Designing a nanobody against a Chloroflexota acylphosphatase

A tryptophan on a strand beside a helix is the landmark of this site on an acylphosphatase from a Chloroflexota bacterium. All structures and changes in binding described here come from computation, not measurement.

Target sequence: MEIGETAQLEAVVYGQVQGVYFRLHTRHKALGLGLVGYVENRPDGSVHVLAQGEEDDLRSLLAWLQHGPDLARVTAVDVTWSRTGRGYARFEVHE

Starting nanobody sequence: QVQLVESGGGVVQTGDSLMLSCTVSGHTFSKSAAGWFRQTPRKQREFVAAITADAIVKIYGNSVKGRFTVSRDNAKNMVYLRMNSLKPEDTAVYFCAVQEEDSLPFDKEEDYAYWGQGTQVTVSS

This is the structural model for those sequences.
Amino acid sequence: MEIGETAQLEAVVYGQVQGVYFRLHTRHKALGLGLVGYVENRPDGSVHVLAQGEEDDLRSLLAWLQHGPDLARVTAVDVTWSRTGRGYARFEVHE
Amino acid sequence: QVQLVESGGGVVQTGDSLMLSCTVSGHTFSKSAAGWFRQTPRKQREFVAAITADAIVKIYGNSVKGRFTVSRDNAKNMVYLRMNSLKPEDTAVYFCAVQEEDSLPFDKEEDYAYWGQGTQVTVSS
Repeated sequence: MEIGETAQLEAVVYGQVQGVYFRLHTRHKALGLGLVGYVENRPDGSVHVLAQGEEDDLRSLLAWLQHGPDLARVTAVDVTWSRTGRGYARFEVHE
Repeated sequence: QVQLVESGGGVVQTGDSLMLSCTVSGHTFSKSAAGWFRQTPRKQREFVAAITADAIVKIYGNSVKGRFTVSRDNAKNMVYLRMNSLKPEDTAVYFCAVQEEDSLPFDKEEDYAYWGQGTQVTVSS
């Protein structure tokens, strides 16, 4: 059964991605797509995003994450894709 | 006439590593996303990993997260799957696949236009 399933995208974004408003822009993009989850900075300099929602909306978020906001320079995005996940109520910036 | 040929399969033991290769001919490989799927004895094909044409985005199924790595060499028209920490549950026929055009690869078989014949990986306990 594929109709109505919530999909989950977990992404780690590498590059010059911290200190460039990446998390704020990610939340803005996710809210516009109706996605829930969170975004956070990691100690290794990467940005970690967990998002849940409709598959097409998740594809749109991922397309944006490849580039990020104008000040960012994305060099790699590692993604884990799944069909199930814990529910979230909103999209938050952590930290 | 697009052809995909997988190689590198075989019989290994739990905990071993193995690297699969897929050679793509008759297609503009450097402009297309590529992926790996596997079919277990239950006969449902499962998404394993995918990679964009420029190799910036790599996508993994949850069951292989942290153990498998997808990569590509566009000059050689090859896509690879490095499999570490293999488990008996990884036993399957592994297929490579490529999209007709470069779009973000997802886990659906219908997103992929061309498929290889598969290579068997068997992991003994």

Numbering is sequential along each chain, with no antibody scheme. In the starting model, the nanobody's CDR2 and adjoining framework pair backbone to backbone with the target strand running from Val77 to that tryptophan, Trp81. CDR3 meets the target helix bearing Glu55, Arg59 and Leu62. Every swap is made in the nanobody, on the best design so far, called the template.

1. Is it true that I56V/V57I/D107S would impair recognition of the target? True, predicted recognition is greatly impaired. In the template, CDR2's Ile56 and Val57 touch the target's Ala76 and Leu62, respectively, while CDR3's Asp107 bonds to its Trp81 and Arg83. The variant has no reliable pose, and no single swap can be blamed.

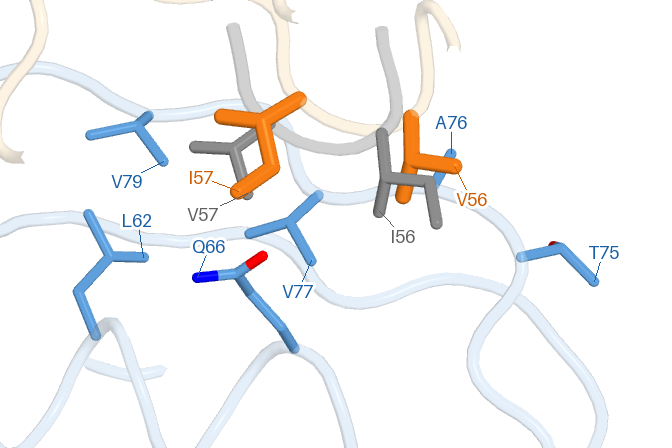
I56V and V57I near the target's Leu62, Gln66, Ala76 and Val77, with old side chains gray, new ones orange and target residues blue. These views use one predicted model apiece and draw its polar contacts as dashes; the text follows the consensus of the predictions, so the two can differ.

2. Does D111G cost us anything? Yes, a large loss of binding is predicted. CDR3's Asp111 forms a salt bridge with the target's Arg59. Glycine removes the charge and may loosen the loop, and the model finds no convincing placement.

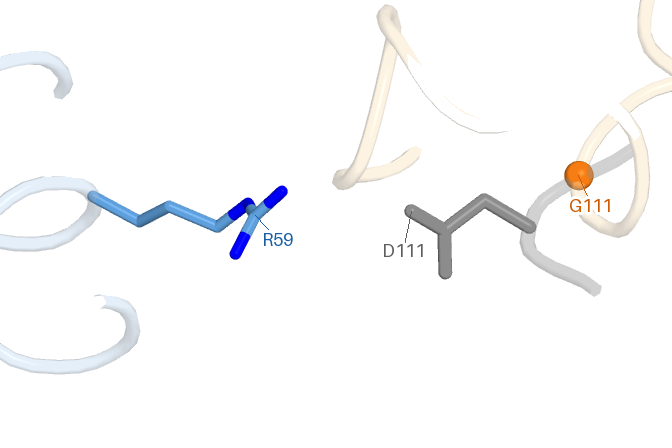
D111G beside the target's Arg59.

3. Would I59L bind better or worse than the template? Worse, by prediction. CDR2's Ile59 rests on the target's Val79. Leucine also reaches Trp81, but the nanobody's Phe106 loses that ring and Asp111 loses its salt bridge. The different branching seems to disturb the neighbours.

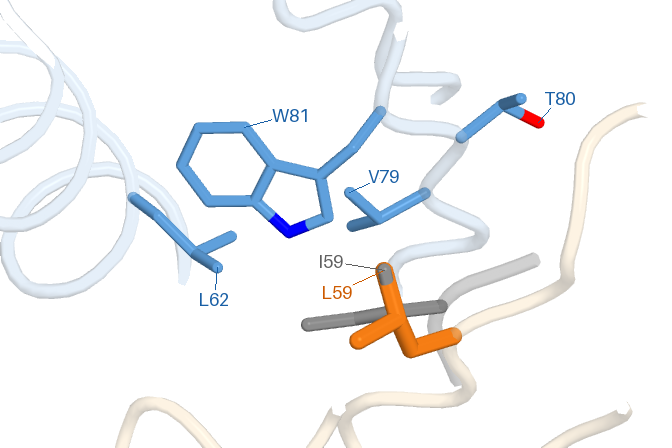
I59L near the target's Val79 and Trp81.

4. How does K108M affect the favourability of binding? The computed favourability goes down. CDR3's Lys108 pairs with the target's Glu55, whereas methionine only grazes Glu55, Arg59 and Arg83. A nonpolar chain probably offers little to this charged patch.

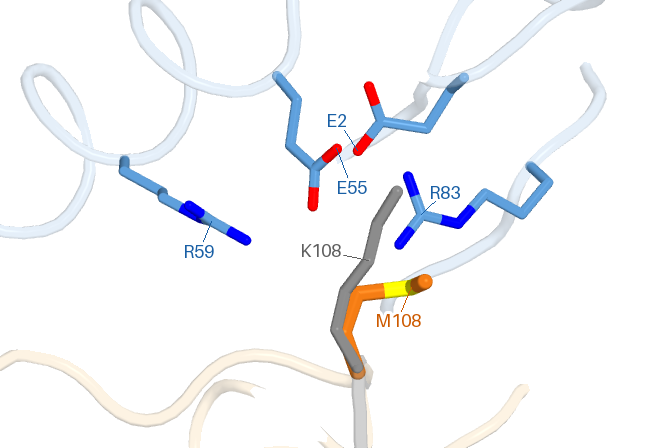
K108M near the target's Glu55, Arg59 and Arg83.

5. Should F106M be avoided? Yes, predicted binding drops sharply. CDR3's Phe106 lies against the target's Arg59, Leu62 and Trp81. Methionine keeps no lasting contact, and the nanobody's Tyr60 loses its backbone bond to Trp81. A flexible chain apparently cannot stand in for the flat ring.

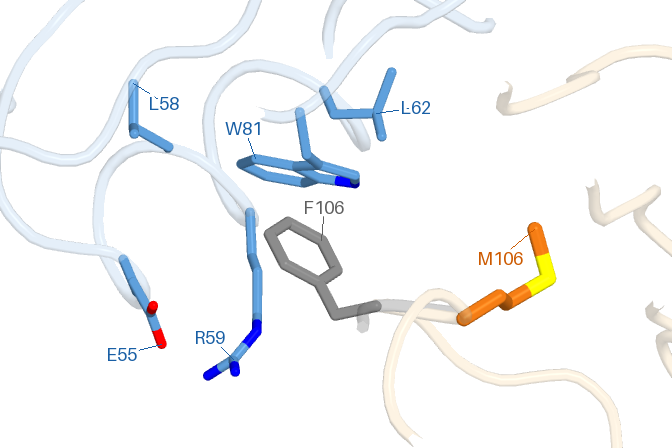
F106M among the target's Arg59, Leu62 and Trp81.

6. Would L104P impair recognition? It would, severely, in the model. CDR3's Leu104 covers the target's Leu62 and Ala63 while its backbone hydrogen-bonds to Arg59. Proline holds none of these contacts, perhaps because it is shorter and constrains the backbone.

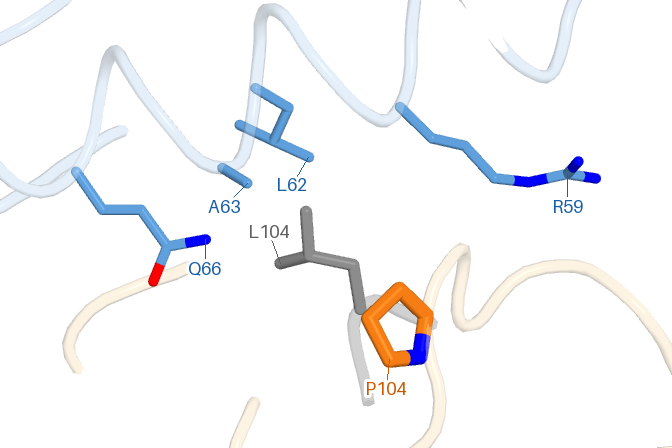
L104P near the target's Arg59, Leu62 and Ala63.

7. Is there a price for F106Y? Yes, predicted binding is weaker. Tyrosine gives up phenylalanine's contacts with the target's Arg59, Leu62 and Trp81, and the nanobody's Asp107 loses its bonds to Trp81 and Arg83. The added hydroxyl may not fit this largely nonpolar spot.

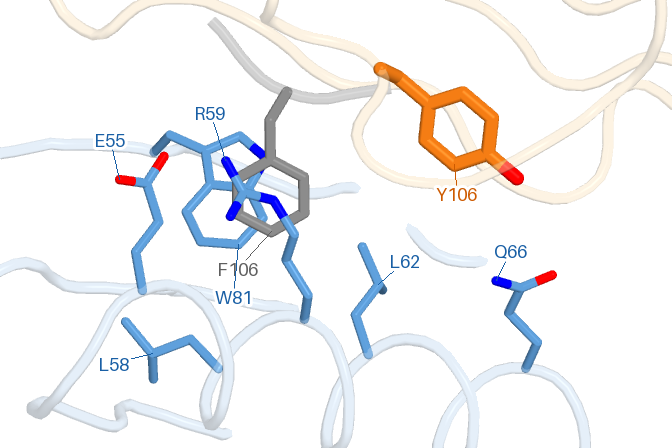
F106Y among the target's Arg59, Leu62 and Trp81.

8. Does D107Y bind better or worse than the template? Better, according to the prediction. Asp107 bonds to the target's Trp81 and Arg83 but sits near the like-charged Glu55. Tyrosine hydrogen-bonds to Glu55 and leans on both it and Trp81. Relief from repulsion plausibly outweighs the lost salt bridge. This variant becomes the template.

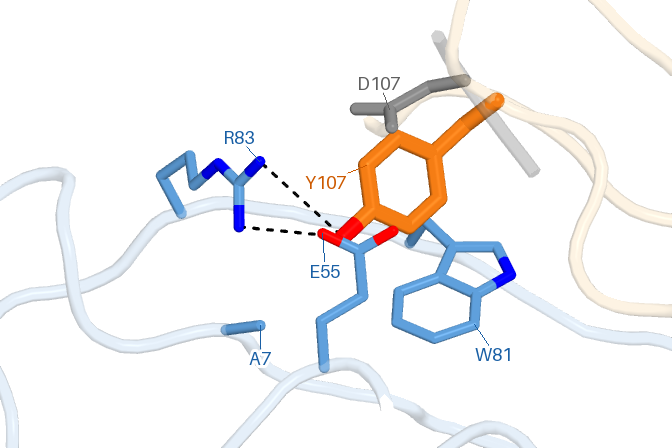
D107Y near the target's Glu55, Trp81 and Arg83.

9. What does D111W do to the favourability of binding? It falls in the calculation. Tryptophan lies against the target's Arg59 but cannot keep aspartate's salt bridge, and the nanobody's Asn62 loses its backbone bond to Trp81. Bulk seems a poor substitute for charge here.

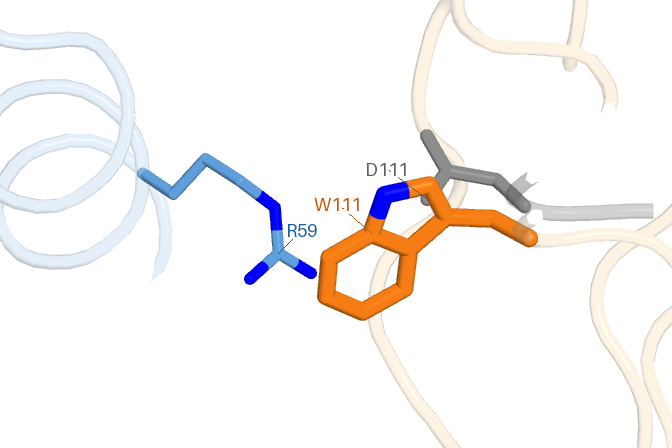
D111W beside the target's Arg59.

10. Is D54N/E101G/P105Y a combination to avoid? No, it boosts predicted binding. Nanobody positions 54 in CDR2 and 101 in CDR3 have no stable target contact before or after. Pro105 only brushes the target's Arg59, whereas tyrosine settles against it, though Lys108 loses its salt bridge to the target's Glu55. The new packing may help, but the swaps are not tested apart. All three enter the template.

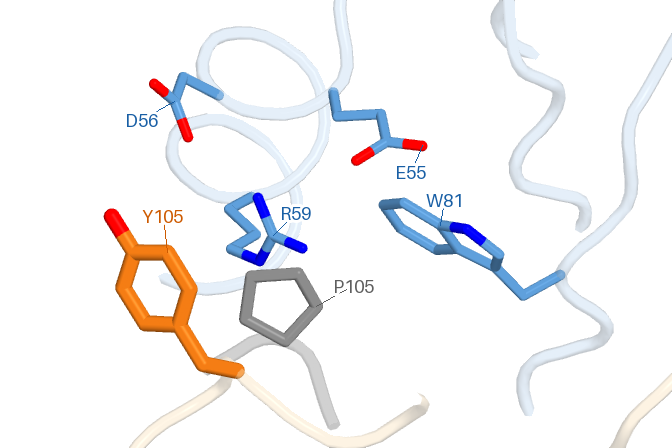
P105Y near the target's Glu55, Asp56 and Arg59.

11. Is it true that L104R would impair recognition? Yes, the predicted impairment is large. Arginine keeps the backbone bond to the target's Arg59 but loses leucine's packing against Arg59, Leu62 and Ala63. A positive charge likely suits neither the nonpolar patch nor the arginine beside it.

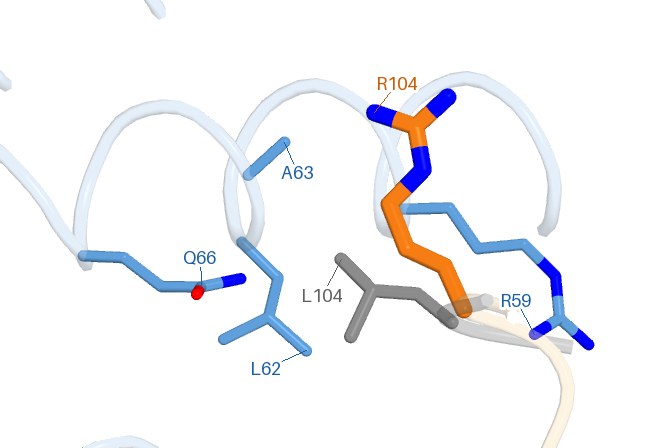
L104R near the target's Arg59, Leu62 and Ala63.

12. Does Q99N/G101V/L104D cost any binding? Yes, a great deal, by prediction. CDR3 positions 99 and 101 make no persistent target contact either way. Aspartate loses all of Leu104's hold on the helix, and the nanobody's Phe106 leaves the target's Trp81. This fits a need for leucine at 104, although the other swaps may contribute.

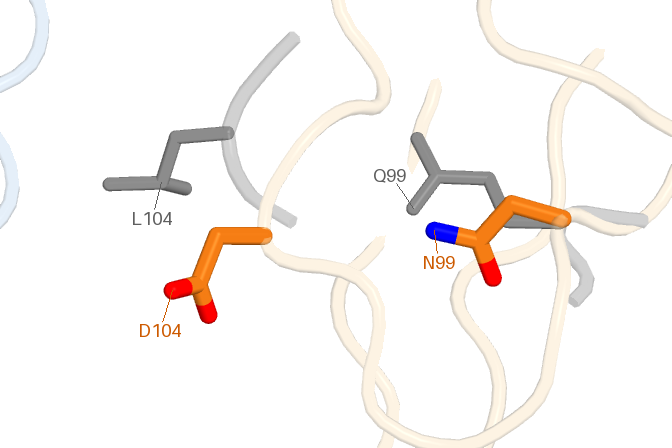
L104D and Q99N, with the old binder laid onto the new pose and no target residue near enough to draw.

13. Would Y107N bind better or worse than the template? Better, in the model. The nanobody's Tyr107 touches the target's Glu55 and Trp81, and asparagine trades these for a hydrogen bond to Arg59. Both avoid the original aspartate's charge, but the contacts do not explain why asparagine comes out ahead. The swap joins the template.

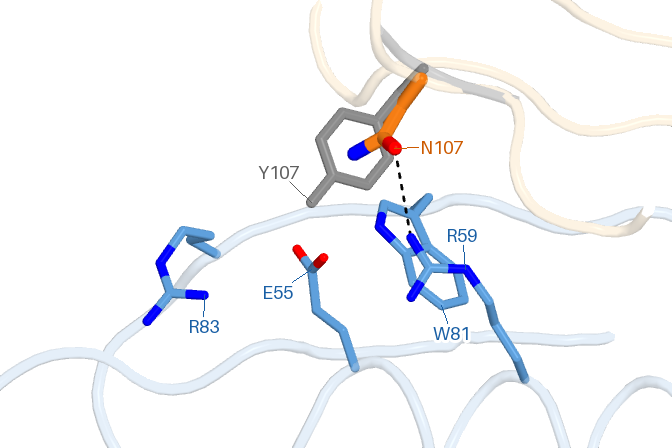
Y107N near the target's Glu55, Arg59 and Trp81.

14. How is the favourability of binding affected by I56P? The computed value falls steeply. The nanobody's Ile56 touches the target's Ala76 and shares a backbone hydrogen bond with Val77. Proline lacks an amide hydrogen and fits strands poorly, which may explain why no trustworthy pose emerges.

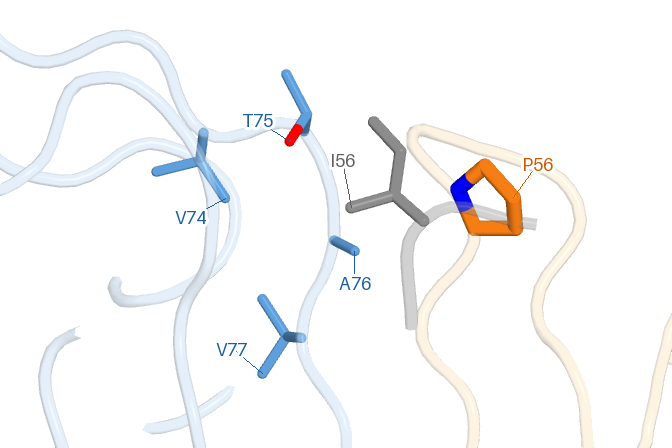
I56P, laid onto the earlier design's pose, near the target's Ala76 and Val77.

15. Should I59V/Y105S/F106V be avoided? Yes, modelled binding drops heavily. Valine at 59 keeps the target's Val79 and adds Trp81. Serine still touches the target's Arg59 but lacks the hydrogen bond Tyr105 now makes to Asp56, and valine at 106 loses phenylalanine's contact with Trp81. That last change echoes the other swaps at 106, though it is not isolated here.

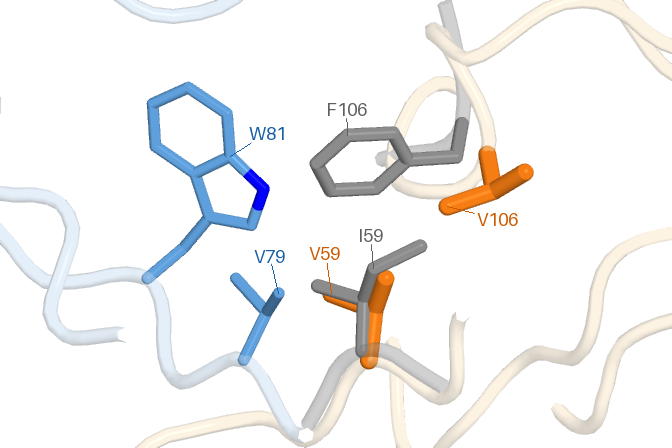
I59V and F106V near the target's Val79 and Trp81.

16. Would I59R impair recognition? Yes, predicted recognition suffers badly. A long, charged chain replaces the nanobody isoleucine resting on the target's Val79, and no dependable pose remains. This nonpolar contact probably cannot accommodate it.

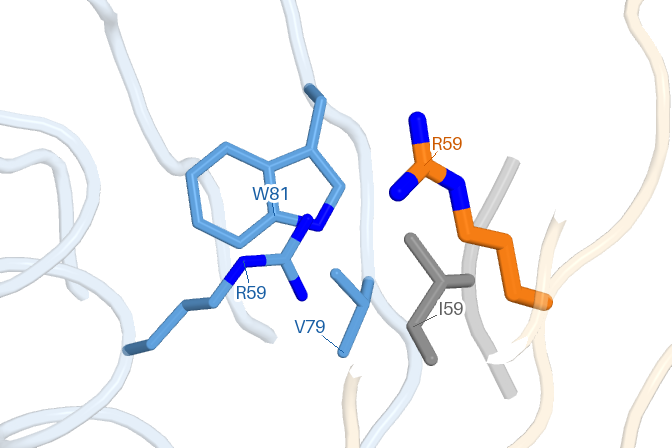
I59R near the target's Arg59, Val79 and Trp81.

17. Do we lose anything with A34M? No, predicted binding holds about level. Neither alanine nor methionine at this CDR1 position engages the target consistently, so the template stays as it is.

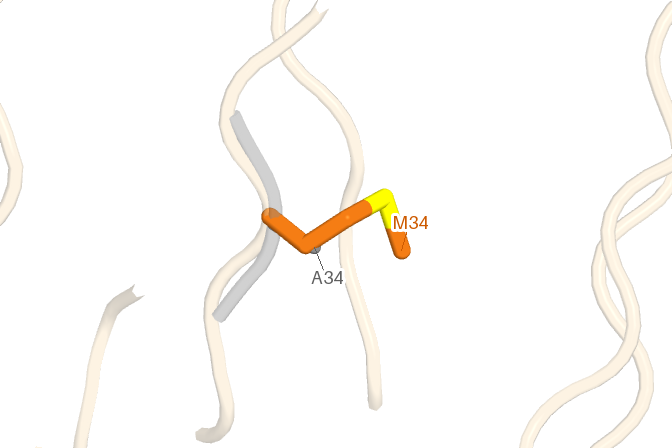
A34M, with no target residue near enough to draw.

18. Would Y105F bind better or worse than the template? Neither, as the prediction is about the same. Phenylalanine stays against the target's Arg59 but cannot hydrogen-bond to Asp56. The nanobody's Leu104 gains packing against Arg59, while Asn107 loses its bond there. The hydroxyl appears dispensable, but the template keeps tyrosine.

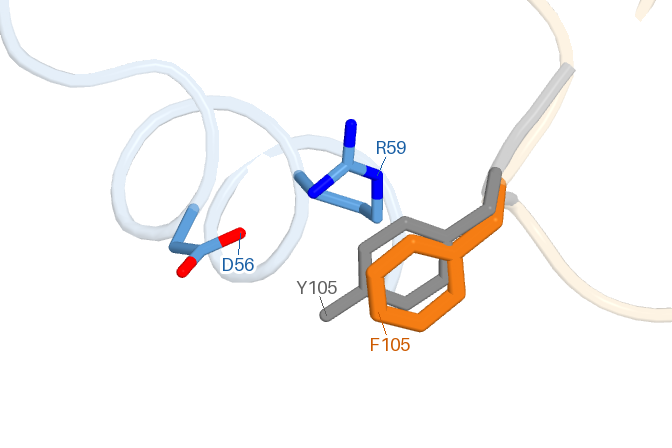
Y105F near the target's Asp56 and Arg59.

The best design overall carries D54N/E101G/P105Y/D107N. It is predicted to bind far better than the starting nanobody, with a confidently modelled interface.

Final nanobody sequence: QVQLVESGGGVVQTGDSLMLSCTVSGHTFSKSAAGWFRQTPRKQREFVAAITANAIVKIYGNSVKGRFTVSRDNAKNMVYLRMNSLKPEDTAVYFCAVQEGDSLYFNKEEDYAYWGQGTQVTVSS

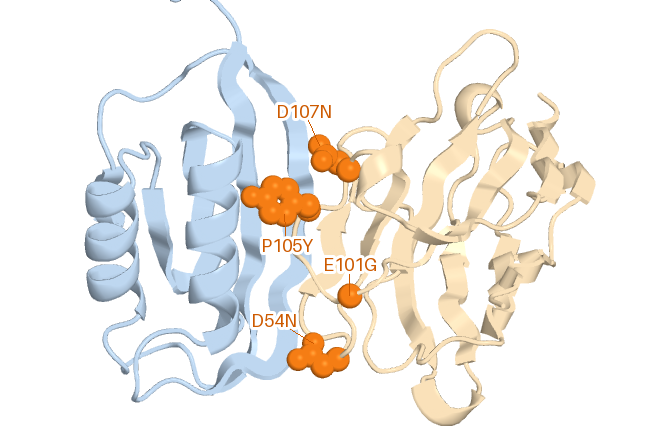
The final complex, with the target pale blue, the binder pale orange and side chains that differ from the start as orange spheres.

What does this target want from a binder? Along its strand, the predictions favor backbone pairing of nanobody positions 56, 58 and 60 with the target's Val77, Val79 and Trp81. The best design keeps branched, nonpolar Ile56, Val57 and Ile59 there, with framework Lys65 opposite the target's Glu10.

In CDR3, the predictions favor Leu104 over the target's Leu62 and Ala63, and Phe106 against its Trp81. Around the target's Arg59 they favor a neutral, polar residue at 107, preferably asparagine, and accept either tyrosine or phenylalanine at 105. Lys108 and Asp111 also beat their tested replacements, although their salt bridges are absent from the final model.

The predictions argue against proline at 56 or 104, charge at 59 or 104, and an acidic 107 beside the target's Glu55. Even mild swaps, such as leucine at 59 or tyrosine at 106, are expected to weaken binding.